A tyrosine on one helix of our target, a putative bacterial pre-16S rRNA nuclease, marked a site where hydrophobic side chains lay among glutamates, next to a strand.

The target sequence was: MKIMAVDFGEARTGLAVCDRTEFLASPVGVIQERDFETCVKKVAYAAVKELDVGMVVVGLPKNMDGSLGPRAELCDKFARALRALIPLPVETWDERQTTMQAATYLNEMNVRGAKRKEVIDEVAATIILESYLQYRRNQRSKEKE

The starting design, a helical minibinder of 63 residues, was: HLTPRQLFNTIKALGIYIKILARRGEMREARRRFRELKRLARRYGGDDAERIVRSVEIYLAMQ

In silico complex, binder last:
Amino acid sequence: MKIMAVDFGEARTGLAVCDRTEFLASPVGVIQERDFETCVKKVAYAAVKELDVGMVVVGLPKNMDGSLGPRAELCDKFARALRALIPLPVETWDERQTTMQAATYLNEMNVRGAKRKEVIDEVAATIILESYLQYRRNQRSKEKE
Amino acid sequence: HLTPRQLFNTIKALGIYIKILARRGEMREARRRFRELKRLARRYGGDDAERIVRSVEIYLAMQ
Repeated sequence: MKIMAVDFGEARTGLAVCDRTEFLASPVGVIQERDFETCVKKVAYAAVKELDVGMVVVGLPKNMDGSLGPRAELCDKFARALRALIPLPVETWDERQTTMQAATYLNEMNVRGAKRKEVIDEVAATIILESYLQYRRNQRSKEKE
Repeated sequence: HLTPRQLFNTIKALGIYIKILARRGEMREARRRFRELKRLARRYGGDDAERIVRSVEIYLAMQ
């Protein structure tokens, strides 16, 4: 199934996609949009018209104790608004460590300063999708065992 | 120096970064980083790393 992942942010929203094989996630781009409703519409257009995906997954940056902080609440609101607008499944995905993983990756690549800020949202979105794809692979393995 | 786990994480991260570079038109740096990816994947020696290299190679060819 072709799946799009969303790392929603109030100013910049990162997107990633996989193909029907679900083998690897690839970065798609960043939507620069501060208006919440306009951002929902732009993401909906990307999912349905540009990429023609089968579902969308929205990251939830939960607190480490599993509770929803303000950022995770906003991402959950985004997912609900998107779900109401498109005919596709929209799921949320726990990504408590995704920002830290993105920062670690960029440090290992010696990516710093302004360049880091330019790419971190796409890296985060791609990590969200990779984590979700690994979950789907594990579920398929359990069904065959 | 790097553990097998750290090396594989670096390979994944580098694969993502190369794709971002290529999409943004930074092809010279993307190709430079792809050579580094191939060296790291060879050192790691696993099928998962080879699949990442193949995915990145296809992605670069489509740009």

However plausible, all these structures and binding effects were computed, not measured. Each variant changed the best binder so far, which we will call the template.

## Position 59

We began with p.Tyr59Trp, in the binder's third helix, where tyrosine grazed target Ser26 and Pro27. Modelled in complex, this variant seemed no different as a binder. Tryptophan rested against target Ser26 while binder Lys19 lost its packing there, perhaps an even trade.

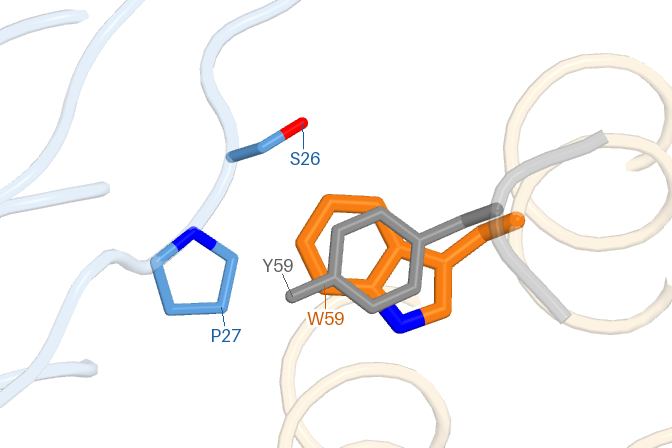
The change p.Tyr59Trp beside target Ser26 and Pro27, with the old side chain gray, the new one orange and target residues blue. The close-ups each come from a single predicted structure, whose polar contacts are dashed; the text goes by what most predictions agree on, which may be fewer bonds.

## Positions 16 and 52

Next came p.Ile16Lys and p.Ile52Trp. First-helix Ile16 had lain against target Val123 and Thr126, and third-helix Ile52 against target Leu24. Predicted binding dropped sharply. No reliable pose emerged; a buried charge, excess bulk or both may have been responsible.

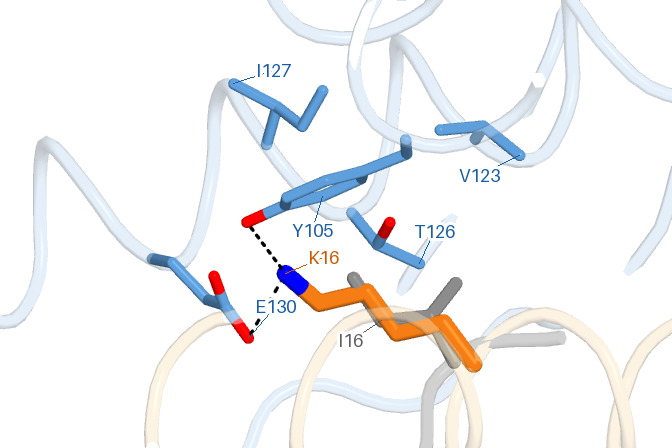
The change p.Ile16Lys near target Val123, Thr126 and Ile127.

## Positions 17 and 59

The pair p.Tyr17Lys and p.Tyr59His replaced a first-helix ring touching target Val111 and the ring skimming the target's strand. The binder was expected to grip more loosely than the template. It could not be placed confidently, so lost hydrophobic contact was only a possible explanation.

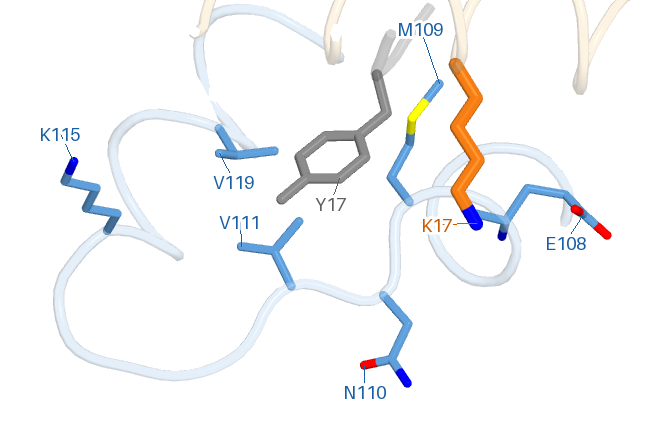
The change p.Tyr17Lys near target Met109, Val111 and Lys115.

## Position 23

With p.Arg23Val, the first helix gave up an arginine that hydrogen-bonded to the backbone of target Val28 and formed a salt bridge with target Glu122. This was predicted to weaken binding. The pose was uncertain, but valine branches close to the backbone and may have suited this helical position poorly.

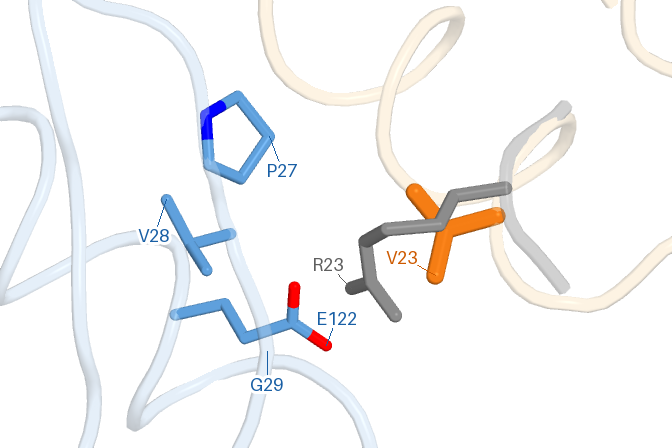
The change p.Arg23Val, laid onto the template's pose, near target Val28 and Glu122.

## Positions 17 and 20

Here p.Tyr17Phe altered the ring beside target Val111, and p.Ile20Glu replaced a first-helix side chain nestled among target Pro27, Val119 and Glu122. Put simply, the modelled binder stuck less tightly. No dependable pose was found, though a carboxylate facing nonpolar groups and another glutamate seemed a likely liability.

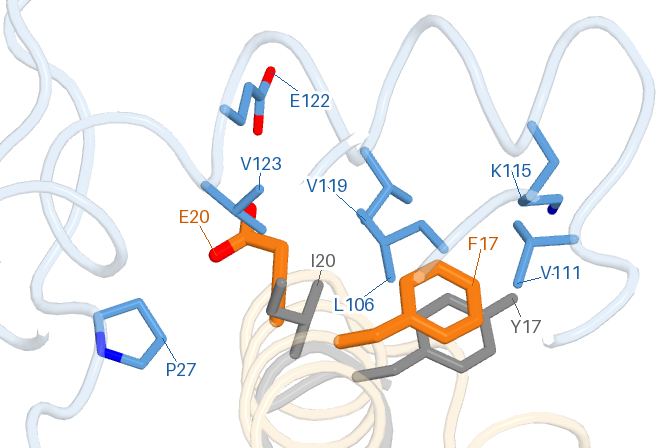
The changes p.Ile20Glu and p.Tyr17Phe near target Pro27, Val111, Val119 and Glu122.

## Positions 10 and 23

In the first helix, p.Thr10Tyr removed a hydrogen bond to target Glu108, and p.Arg23Lys shortened the partner of target Val28 and Glu122. The computed effect was essentially null. Tyrosine leaned on target Glu108 and Met109, while lysine kept the salt bridge without the backbone bond. Gains and losses may have balanced.

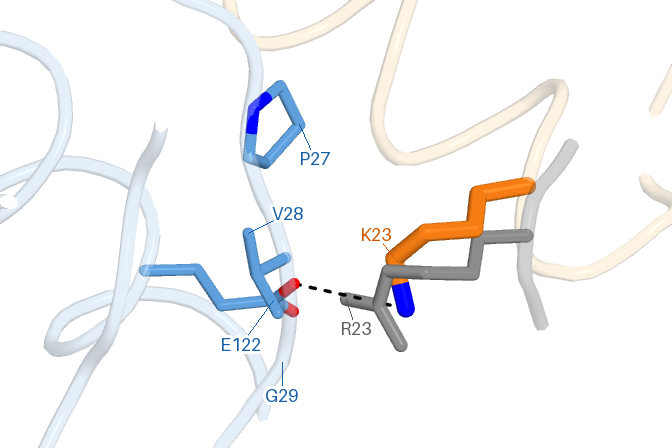
The change p.Arg23Lys near target Val28 and Glu122.

## Positions 20 and 33

The change p.Ile20Tyr enlarged the residue among target Pro27, Val119 and Glu122, while p.Arg33Ile removed a second-helix hydrogen bond to the backbone of target Met109. In the model, this seemed a weaker binder. Without a trustworthy pose, crowding and the missing bond both remained possible causes.

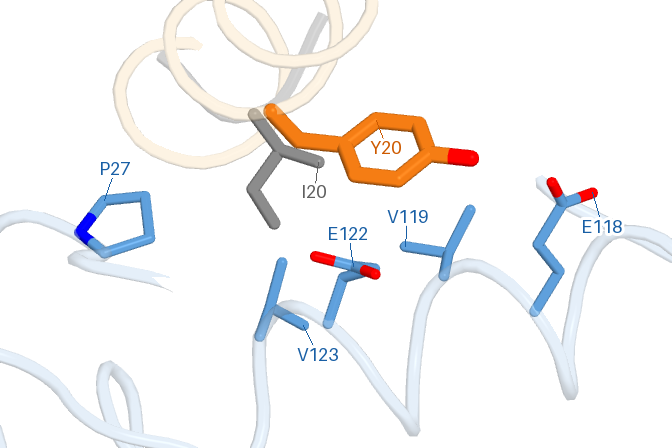
The change p.Ile20Tyr near target Pro27, Val119 and Glu122.

## Positions 20 and 23

Together, p.Ile20Phe and p.Arg23Trp put rings where isoleucine had met target Pro27, Val119 and Glu122, and arginine had held target Val28 and Glu122. Computed binding fell. The complex had no settled arrangement; perhaps the space between the target's strand and helix could not take such bulk.

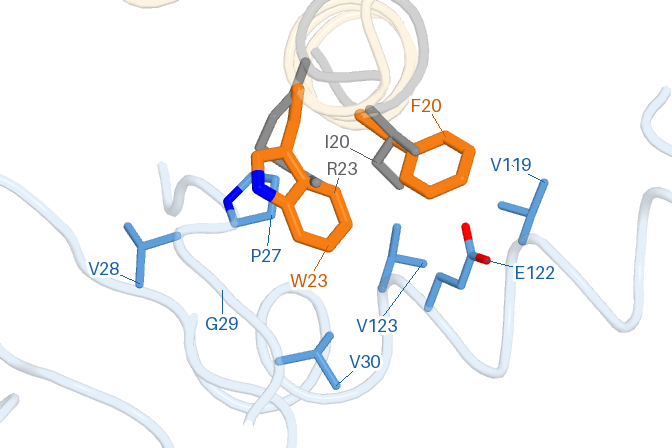
The changes p.Ile20Phe and p.Arg23Trp near target Pro27, Val28, Val119 and Glu122.

## Positions 13 and 33

Then came p.Ala13Lys, where a first-helix alanine touched target Tyr105 and Met109, and p.Arg33Asp, where arginine bonded to that methionine's backbone. The predicted grip was looser than the template's. No clear pose resulted, but lysine may have been unwelcome on a nonpolar patch, and aspartate could not donate arginine's hydrogen bond.

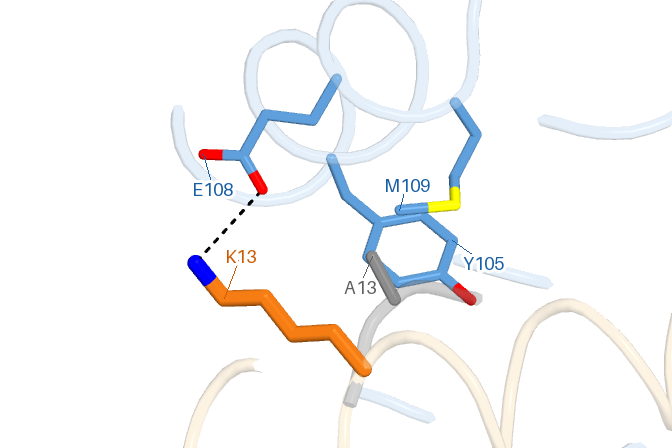
The change p.Ala13Lys near target Tyr105 and Met109.

## Position 13

Still on the starting design, p.Ala13Val modestly enlarged the side chain facing target Tyr105 and Met109. This was predicted to make binding much tighter, and the variant became the template. Valine kept those neighbours and reached target Leu106, probably filling space that alanine left empty. Binder Asn9 gained a hydrogen bond to target Tyr105, while binder Thr10 lost its bond to target Glu108.

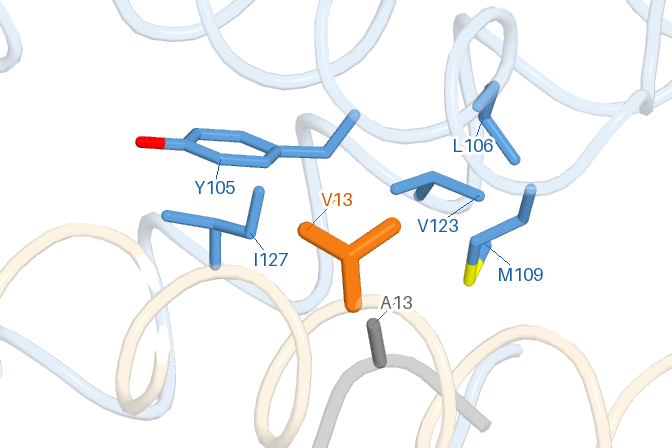
The change p.Ala13Val near target Tyr105, Leu106 and Met109.

## Positions 16 and 23

The next variant carried p.Ile16Thr and p.Arg23Tyr. Isoleucine had contacted target Pro27, Val123 and Thr126; arginine had bound target Glu122 and the backbone of Pro27 and Val28. In short, the modelled binder stuck far less tightly. Threonine no longer reached the proline, and tyrosine only brushed target Val28 and Glu122. Poorer hydrophobic cover and polar contacts lost elsewhere may both have contributed.

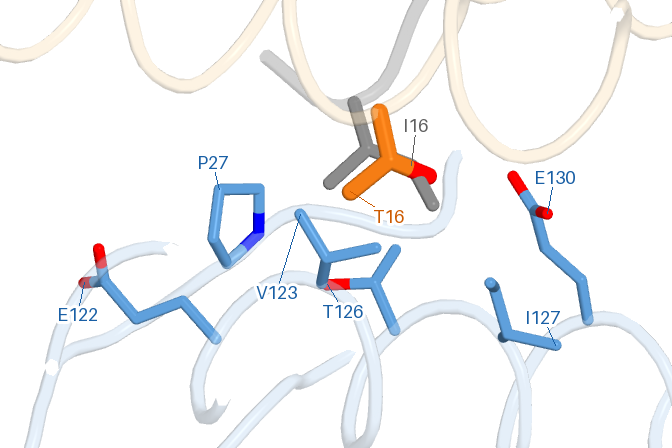
The change p.Ile16Thr near target Pro27, Val123 and Thr126.

## Positions 10 and 12

In the first helix, p.Thr10Arg replaced a threonine now just skimming target Tyr105 and Met109, and p.Lys12Gln a lysine with no lasting contact. The predicted effect was favorable, and both entered the template. Arginine lay along target Tyr105 and formed a salt bridge with Glu108; glutamine met target Ile127 and hydrogen-bonded to Glu130. Engaging these acidic edges probably helped, though neither change was tested alone.

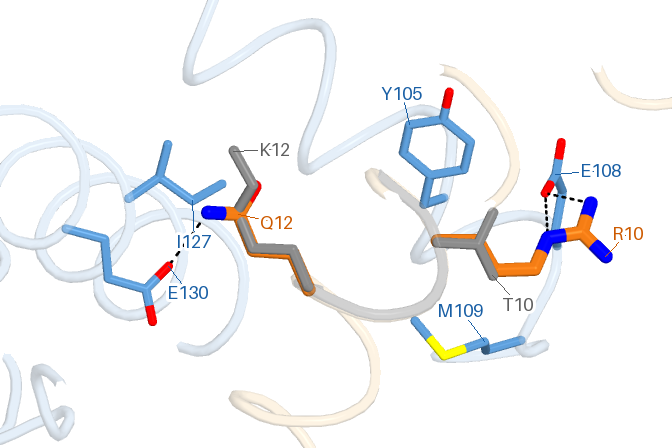
The changes p.Thr10Arg and p.Lys12Gln near target Tyr105, Glu108, Ile127 and Glu130.

## Position 23 again

With p.Arg23Ser, the binder surrendered its arginine links to target Glu122 and the strand backbone. The modelled variant seemed to bind about as well, and the template stayed. Serine made no persistent contact, which suggested that those links were dispensable here, and that valine's earlier cost might have reflected its shape or the older template.

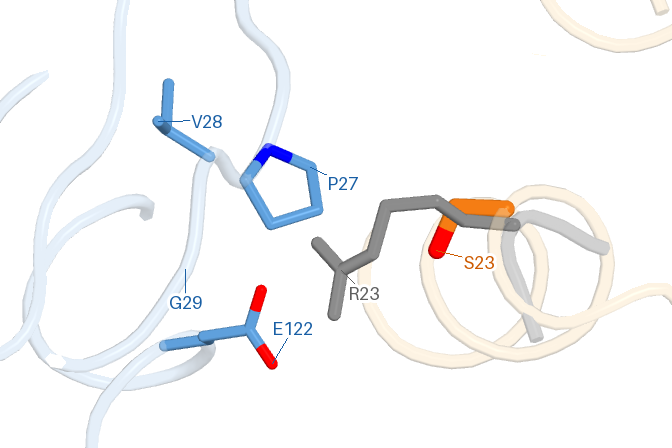
The change p.Arg23Ser near target Pro27, Val28 and Glu122.

## Positions 24 and 55

The change p.Arg24Trp removed first-helix salt bridges to target Glu118 and Glu122, along with a like charge near target Lys115. Its companion, p.Ser55Gln, replaced a third-helix contact with target Leu24. Predicted binding stayed level. Tryptophan settled against target Lys115 and Val119, and glutamine touched target Phe23 and bonded to its backbone, apparently exchanging contacts of similar worth.

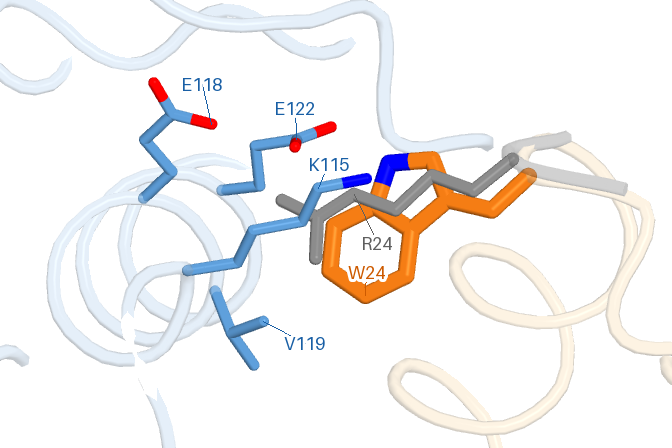
The change p.Arg24Trp near target Lys115, Glu118, Val119 and Glu122.

## Positions 10 and 19

Here p.Arg10Pro replaced the partner of target Tyr105 and Glu108, and p.Lys19Glu reversed the charge of a first-helix residue touching target Pro27 and bonded to the Ala25 backbone. The expected grip was far looser than the template's. The pose shifted: proline still touched target Tyr105 but offered no salt bridge, glutamate bonded to target Ser26, and binder Val13 lost target Leu106. Proline may have distorted the helix, although the charge reversal could also have mattered.

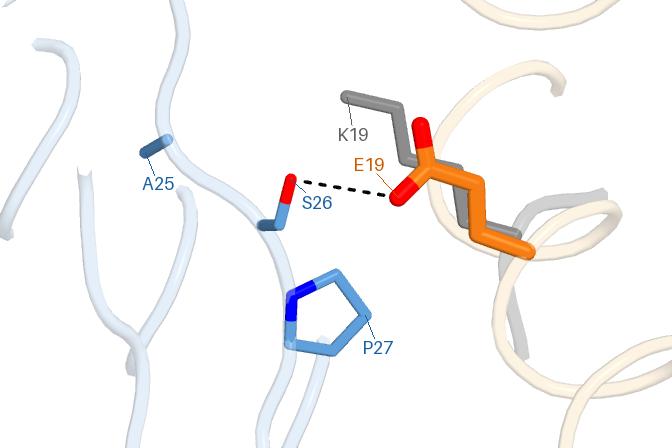
The change p.Lys19Glu near target Ala25, Ser26 and Pro27.

## Position 20

The change p.Ile20Val trimmed a carbon from the side chain among target Pro27, Val119 and Glu122. This was predicted to make binding weaker. Valine kept the same neighbours, but binder Ile16 and Arg23 lost contact with target Pro27. Despite gains elsewhere, the shorter side chain probably fitted less snugly.

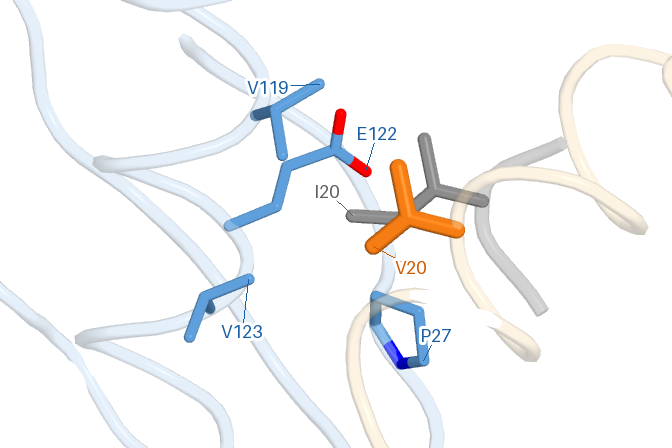
The change p.Ile20Val near target Pro27, Val119 and Glu122.

## Positions 9 and 43

Next, p.Asn9Gln lengthened a first-helix amide resting on target Tyr105, while p.Arg43Glu reversed a second-helix charge with no stable target contact. Simply put, the modelled binder stuck more tightly, and both changes were carried forward. Glutamine hydrogen-bonded to target Tyr105 and reached Gln101, a plausible source of the gain. Binder Glu43 found no partner on the target, but an indirect contribution remained possible.

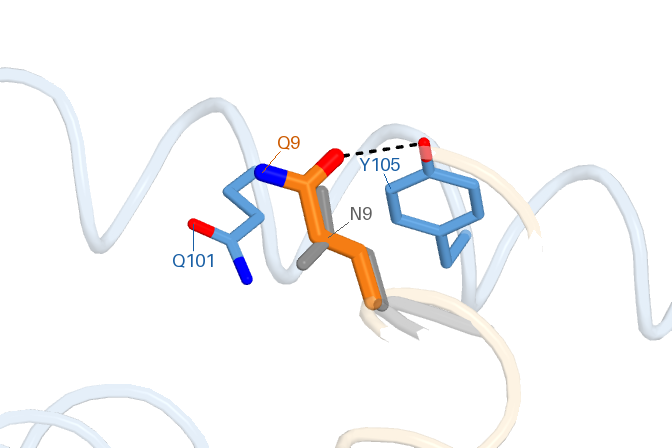
The change p.Asn9Gln near target Gln101 and Tyr105.

## Positions 23 and 55

Now p.Arg23Val again removed the links to target Glu122 and the strand backbone, joined by p.Ser55Thr, where serine grazed target Phe23, Leu24 and Ala25. The computed effect was strongly unfavorable. Valine held no lasting contact, and threonine rested on target Phe23. Since serine had been tolerated at binder position 23, contacts explained this poorly; two β-branched residues may have strained their helices.

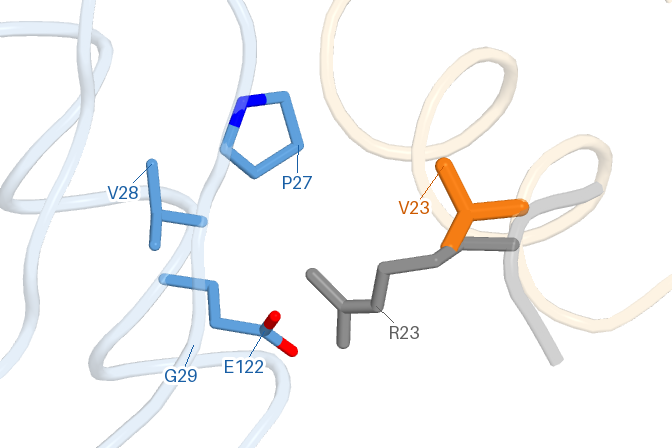
The change p.Arg23Val near target Pro27, Val28 and Glu122.

## Position 55

On its own, p.Ser55Gln extended the residue lightly touching target Phe23, Leu24 and Ala25. The predicted grip was about as tight as the template's, and the change was not kept. Glutamine lay against target Phe23 and bonded to its backbone, while binder Gln12 lost target Ile127, possibly offsetting the gain.

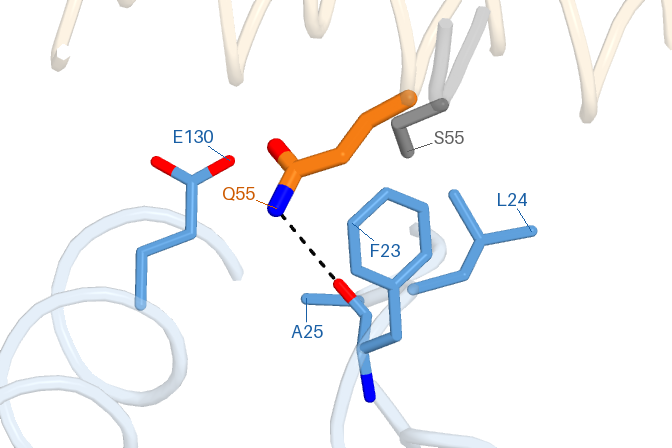
The change p.Ser55Gln near target Phe23, Leu24 and Ala25.

## What the predictions favored

The best design combined p.Asn9Gln, p.Thr10Arg, p.Lys12Gln, p.Ala13Val and p.Arg43Glu, and was predicted to bind far better than the start.

Its sequence was: HLTPRQLFQRIQVLGIYIKILARRGEMREARRRFRELKRLAREYGGDDAERIVRSVEIYLAMQ

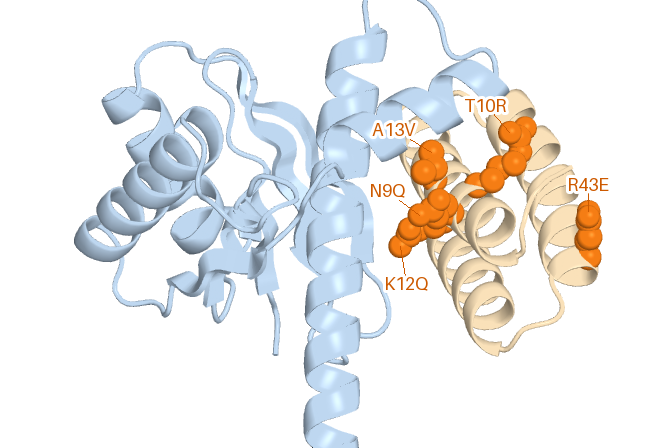
The whole final complex, with the target pale blue, the binder pale orange and side chains that differ from the start as orange spheres.

The predictions favored an interface carried by the binder's first helix, with a closely fitted hydrophobic centre. Valine at 13, facing target Tyr105, Leu106 and Met109, gave the only gain traceable to a single change. Isoleucine was preferred at 20, against target Pro27 and Val119, where even valine fell short. Binder Ile16 and Tyr17 extended this surface, though they were replaced only in paired changes.

Around that centre, the models favored long polar side chains: glutamine at 9 for target Tyr105, arginine at 10 for target Glu108, and glutamine at 12 for target Glu130. Binder Arg33 held the backbone of target Met109, while new contacts at binder positions 24, 55 and 59 brought no clear benefit.

The choices to avoid, judged mostly from paired changes, were charges in the hydrophobic centre, threonine at 16, rings at 20 or 23, valine at 23, and proline at 10 together with glutamate at 19.